# A helical minibinder against a DUF2969 protein

The surface this binder covers on the DUF2969 domain-containing protein from *Atopostipes* has a hydrophobic centre, where a helix lies against strands. Around it are an exposed stretch of strand backbone, charged side chains on the helix, and an acidic loop.

Target sequence: MARKKKEEEISIIAGKNDSDTVTELEVLAKDQKIGEVLRGEEDRHYQVVYENGRKGTAVSIEDAVRSIIAEYNLHK

Starting minibinder, 90 residues: NVEEEFEAILEIMRAKMEEAAEESKESVKIYYQIFPIILGKAFLKEVRKIREELGGEEAEKEIKEVEKIKKRIEREFKEFYEEILKKIKQ

The binder lays its second helix across the target's central patch of I12, L25, I61, V65 and I69, reaching the loop at D18 and D20. Its first helix meets target E62 and R66. All structures and binding outcomes here are computational estimates, and none has been measured. Each candidate changes the binder, starting from the best design so far.

## The central patch and its borders

The first candidate, I34→W, replaces an isoleucine that rests against target I12, E62 and V65. It is predicted to bind far worse and is dropped. No reliable binding arrangement emerges, probably because the indole ring is too large for the space between the target's strand and helix.

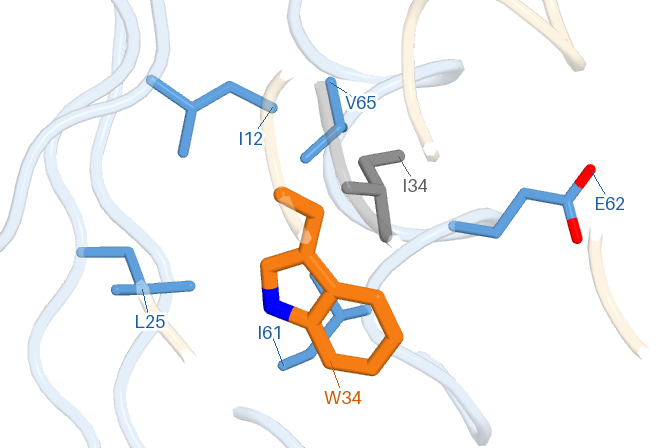
I34→W beside target I12, L25, I61, E62 and V65, with the old side chain gray, the new one orange and target residues blue. These views use one predicted model apiece and draw its polar contacts as dashes; the discussion ignores those that don't recur across predictions.

P36→L replaces a proline in the second helix that has no lasting contact with the target. Predicted affinity is higher, and the change is kept. Leucine makes no steady contact either, but binder Y31 gains a hydrogen bond to target E62 and loses its packing against R66. Proline cannot donate a backbone hydrogen bond, so replacing it may make the binding helix more regular.

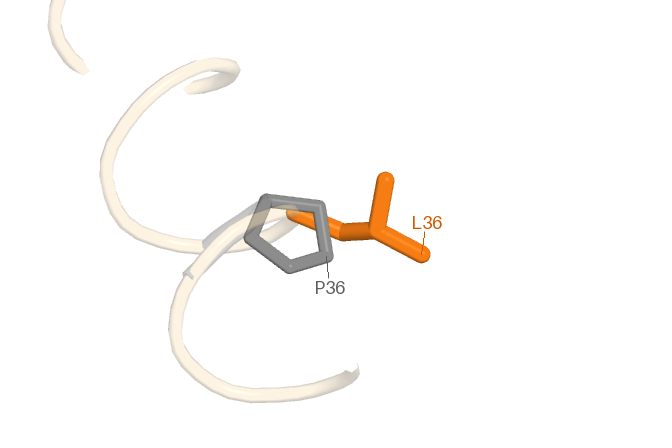
P36→L, with no target residue near enough to be drawn.

In Q33→M/L44→R, the original glutamine hydrogen-bonds to the backbone of target I10 and I12 and touches S11, while the leucine lies against target D20. The pair is predicted to be deleterious and is set aside. Methionine contacts target I10 and S11, and arginine forms a salt bridge with D18. These contacts may not repay the lost hydrogen bonds to the strand, though neither change is tested alone.

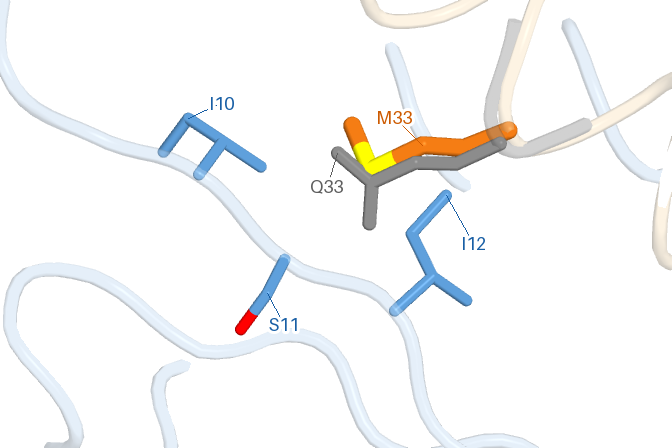
Q33→M beside target I10, S11 and I12.

E26→K/I37→Q changes a glutamate that grazes target E8 and I10 and an isoleucine that covers target I12 and L25. Predicted affinity is much lower, so neither is kept. The modelled complex is too uncertain to give contacts. A polar amide on a hydrophobic patch is a plausible cause, but the charge reversal may contribute.

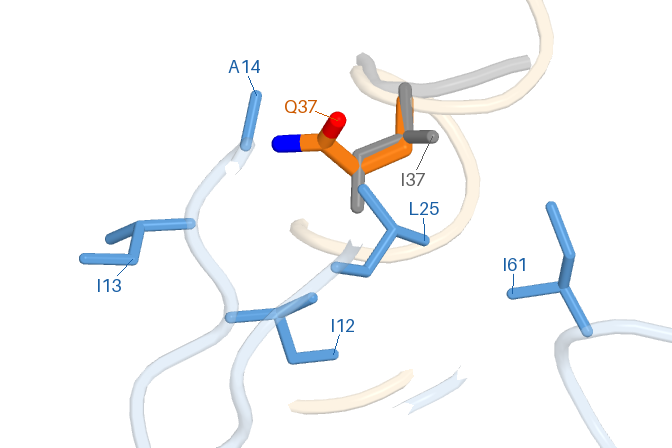
I37→Q among target I12, I13, A14, L25 and I61.

Next comes K16→E/Q33→N. The lysine forms a salt bridge with target E62, and the glutamine bonds to the target's strand backbone. This candidate is predicted to bind far worse and is discarded. Binder E16 puts a negative charge beside target E62, while the shorter N33 scarcely reaches target I10 and I12. Repulsion and lost hydrogen bonds could both matter, despite a gain in packing between binder I34 and target I12.

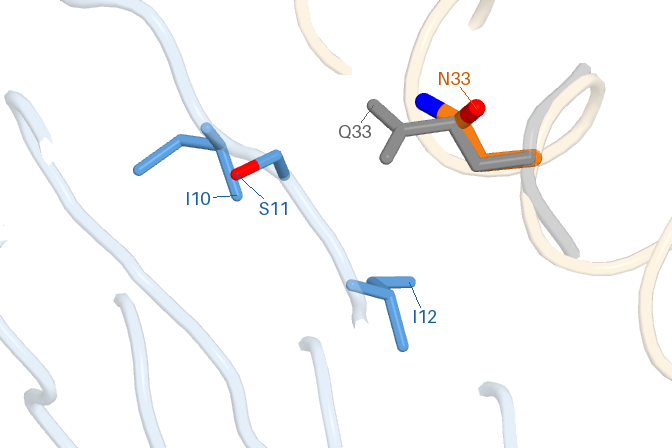
Q33→N alongside target I10, S11 and I12.

S27→M/Y32→E alters two second-helix residues, neither in steady contact with the target. The result is predicted to bind better and becomes the best design so far. Binder M27 now lies against target R66, while binder E32 stays unengaged. Binder I34 and K41 gain packing against target I12 and D20 respectively, and binder Y31 loses its hydrogen bond to target E62. Methionine may help by covering the arginine's hydrocarbon stem, but the credit belongs to the pair.

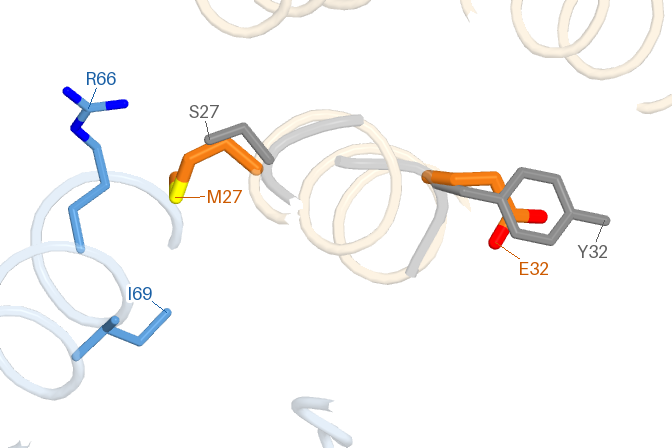
S27→M/Y32→E with target R66 and I69.

## The acidic loop, the helix and the strand edge

K41→T/R48→Q changes two residues facing the loop. Binder K41 forms a salt bridge with target D18, hydrogen-bonds to the backbone of S19 and V22, and touches D20. Binder R48 pairs with the charge of target D20. The combination is predicted to be strongly deleterious and is dropped. The binder has no dependable placement, plausibly because two positive partners of an acidic loop disappear together.

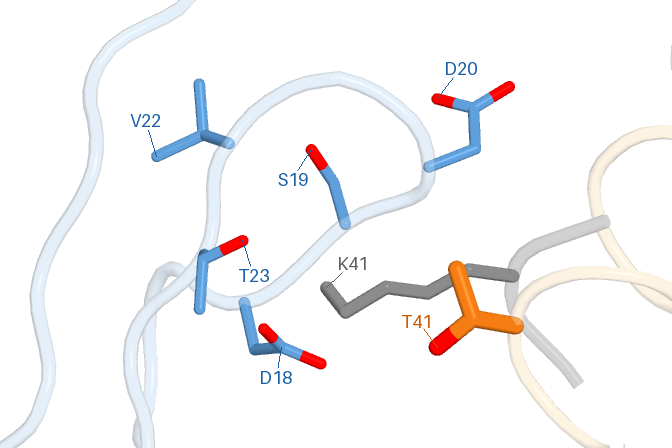
K41→T near target D18, S19, D20, V22 and T23.

E26→Y/K41→E replaces the glutamate that brushes target E8, along with the same loop-binding lysine. Predicted affinity is far lower, and the candidate is set aside. No trustworthy complex is obtained. A glutamate at binder position 41 would be expected to repel target D18 and D20, and it cannot donate hydrogen bonds to backbone carbonyls. The tyrosine's share is unknown.

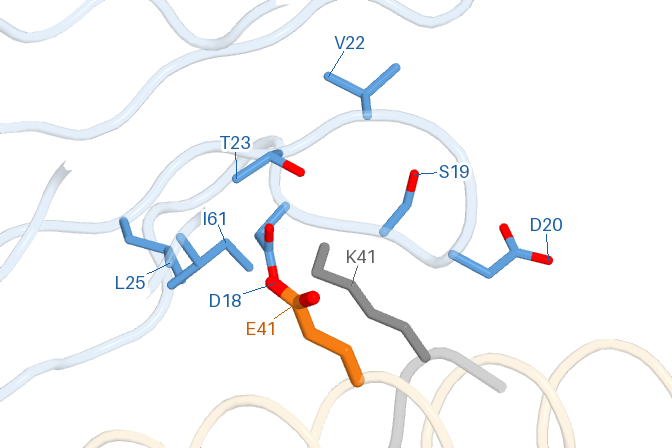
K41→E with target D18, S19, D20, V22, T23, L25 and I61.

Y31→L/K41→M exchanges a tyrosine resting on target E62 and the lysine paired with target D18. It is predicted to bind much worse and is not kept. Its position on the target is uncertain. Methionine approximates lysine's shape without the charged tip, which suggests that shape is not enough here, although losing the tyrosine ring could also matter.

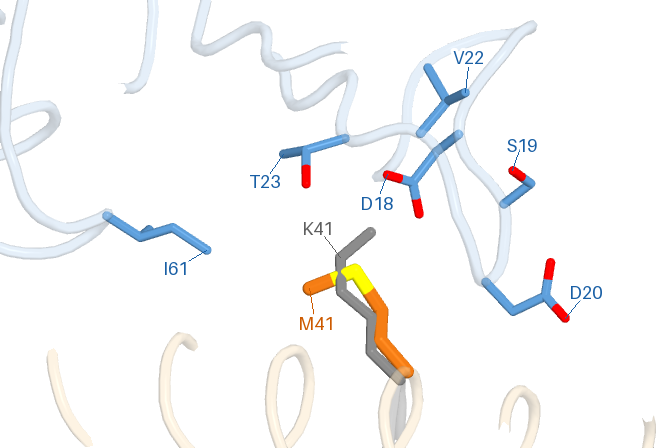
K41→M beside target D18, S19, D20, V22, T23 and I61.

In I30→M/Y31→K, the outgoing isoleucine touches target I10 and I69, and the tyrosine touches E62. Predicted affinity is much lower, so both original residues stay. Methionine contacts target V65 and I69, while lysine forms a salt bridge with E62 but sits near the positive R66. Binder M27 loses its packing against target R66, as does binder K41 against target D20. Where opposite target charges are neighbours, a new salt bridge may bring repulsion with it, and the longer methionine may also disturb the fit.

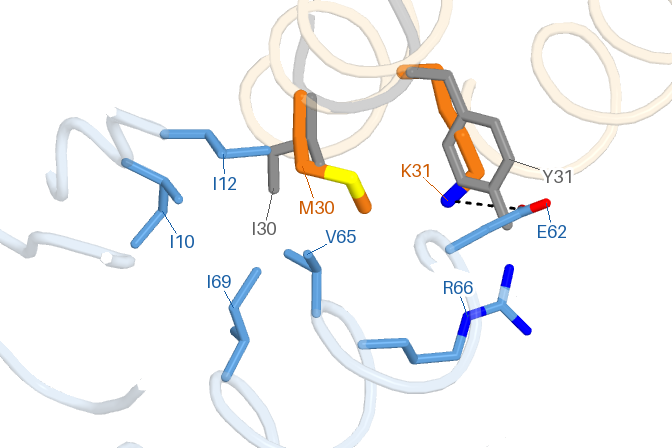
I30→M/Y31→K among target I10, I12, E62, V65, R66 and I69.

Q33→T/R48→H replaces the glutamine bonded to the target strand and the arginine paired with target D20. This candidate is predicted to bind far worse and is discarded. Threonine touches target I12 without the backbone hydrogen bonds, and histidine offers D20 a hydrogen bond in place of a salt bridge. Either loss could contribute.

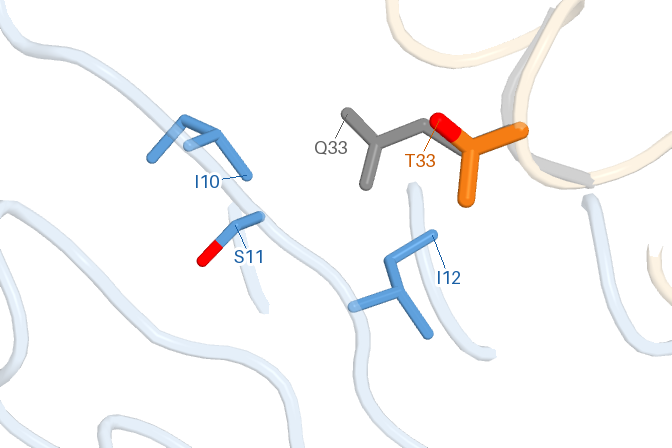
Q33→T next to target I10, S11 and I12.

L44→F changes only the leucine lying against target D20. It is predicted to be about neutral, and leucine is retained. The ring only skims D20, suggesting that close packing here contributes little.

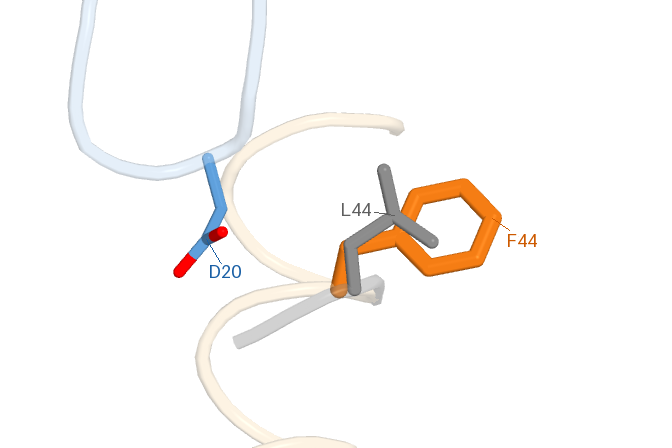
L44→F beside target D20.

K16→Y/K41→R replaces the lysines that form salt bridges with target E62 and D18. Together the changes are predicted to be strongly deleterious, and they are dropped. Tyrosine still touches E62 but cannot pair with its charge. Arginine keeps the D18 salt bridge, yet hydrogen-bonds to target T23 instead of the S19 and V22 backbone. Its broad, flat tip may suit the loop less well than lysine's compact one, though the loss at binder position 16 confounds that reading.

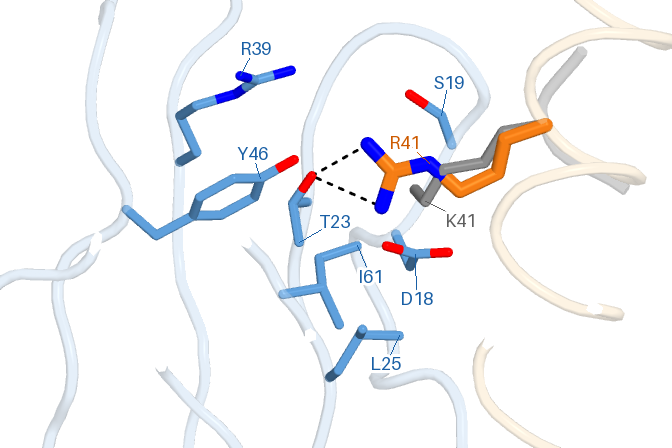
K41→R with target D18, S19, T23, L25, R39, Y46 and I61.

E26→Y/K41→S again changes the glutamate near target E8 and the lysine in the target's loop. Predicted affinity is far lower, and neither change is carried forward. No convincing bound arrangement appears. Serine is uncharged and probably too short to reach lysine's partners, but an effect of the tyrosine cannot be excluded.

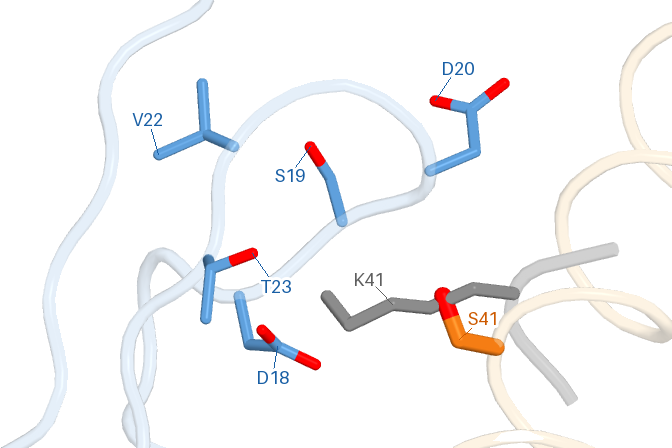
K41→S near target D18, S19, D20, V22 and T23.

## The rim of the interface

E22→K/I30→V changes a first-helix glutamate with no steady target contact and the isoleucine touching target I10 and I69. The pair is predicted to be beneficial and is kept. Lysine makes no lasting contact, and valine retains both partners, so the contacts do not explain the gain.

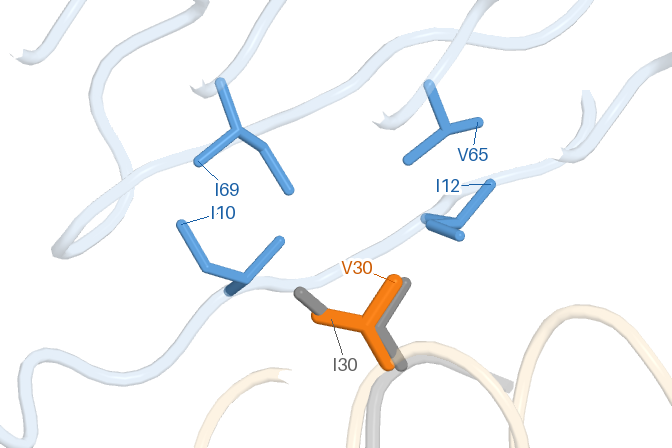
I30→V among target I10, I12, V65 and I69.

M13→W/K45→N replaces a first-helix methionine that does not steadily engage the target and a lysine that grazes target D20. It is predicted to bind better and becomes the best design so far. Tryptophan lies against target E62, and asparagine settles against D20. Binder Y31 also gains a hydrogen bond to target R66, and binder I34 reaches target I61. A broader, closer fit is a likely reason, though the two contributions cannot be separated.

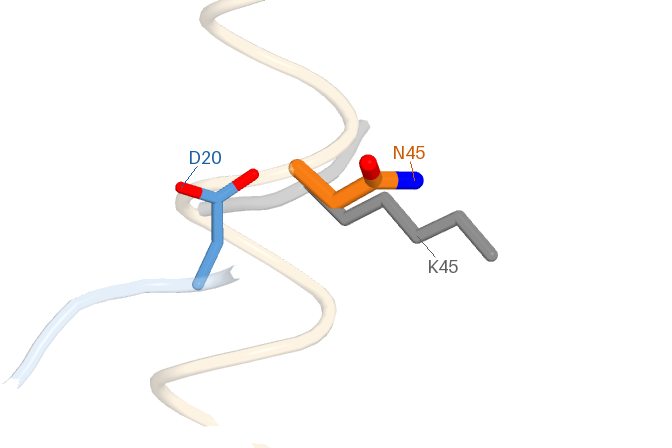
K45→N beside target D20.

L44→M puts a flexible, unbranched side chain in place of the leucine against target D20. Predicted affinity is essentially unchanged, and leucine stays. Methionine only brushes D20, and binder K16 loses its packing against target E62, apparently at little cost.

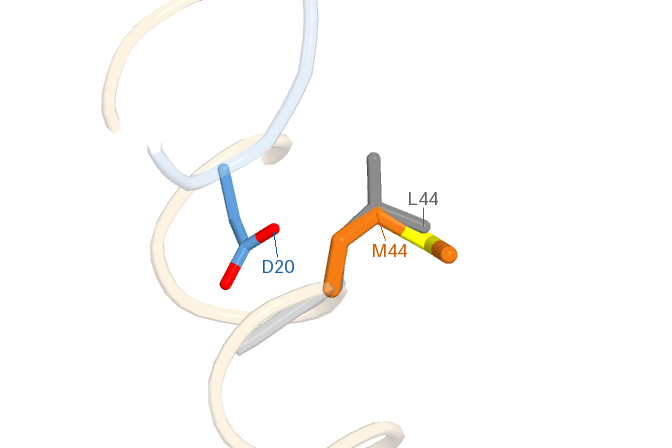
L44→M next to target D20.

## The whole interface

The best design overall carries M13→W/E22→K/S27→M/I30→V/Y32→E/P36→L/K45→N. It is predicted to bind far better than the starting design, and its interface is modelled with confidence.

Final sequence: NVEEEFEAILEIWRAKMEEAAKESKEMVKVYEQIFLIILGKAFLNEVRKIREELGGEEAEKEIKEVEKIKKRIEREFKEFYEEILKKIKQ

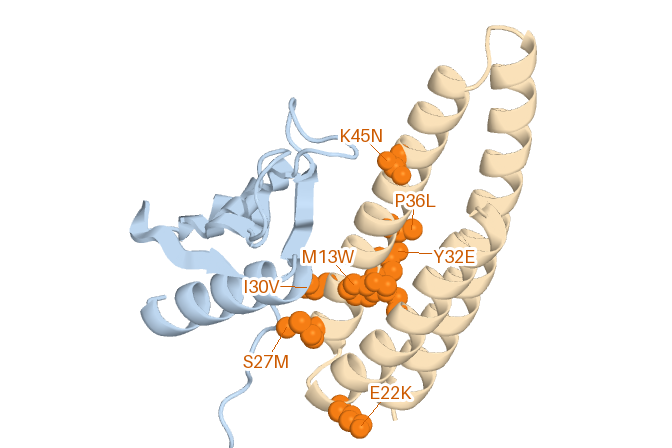
The final complex, with the target pale blue, the binder pale orange and side chains that differ from the start as orange spheres.

At the centre, the predictions favor medium-sized hydrophobic side chains: binder I34 between the target's strand and helix, I37 over target I12 and L25, and V30 against target I10 and I69. Beside them, binder Q33 has the length and the amide to hydrogen-bond to the strand backbone.

At the acidic loop, they favor lysine at binder position 41, which engages both target D18 and the loop backbone, with binder R48 opposite target D20. Position 44 tolerates leucine, phenylalanine or methionine. Along the target helix, binder K16 and E23 complement target E62 and R66, while binder W13, M27 and Y31 cover those side chains. Most of these preferences are inferred from paired changes, and binder E23 is never varied.

The predictions argue against tryptophan at binder position 34 and proline at 36. With less certainty, they also argue against a polar residue at 37, like charges beside target E62 or R66, and replacements of binder Q33 or K41 that give up hydrogen bonds to the target's backbone.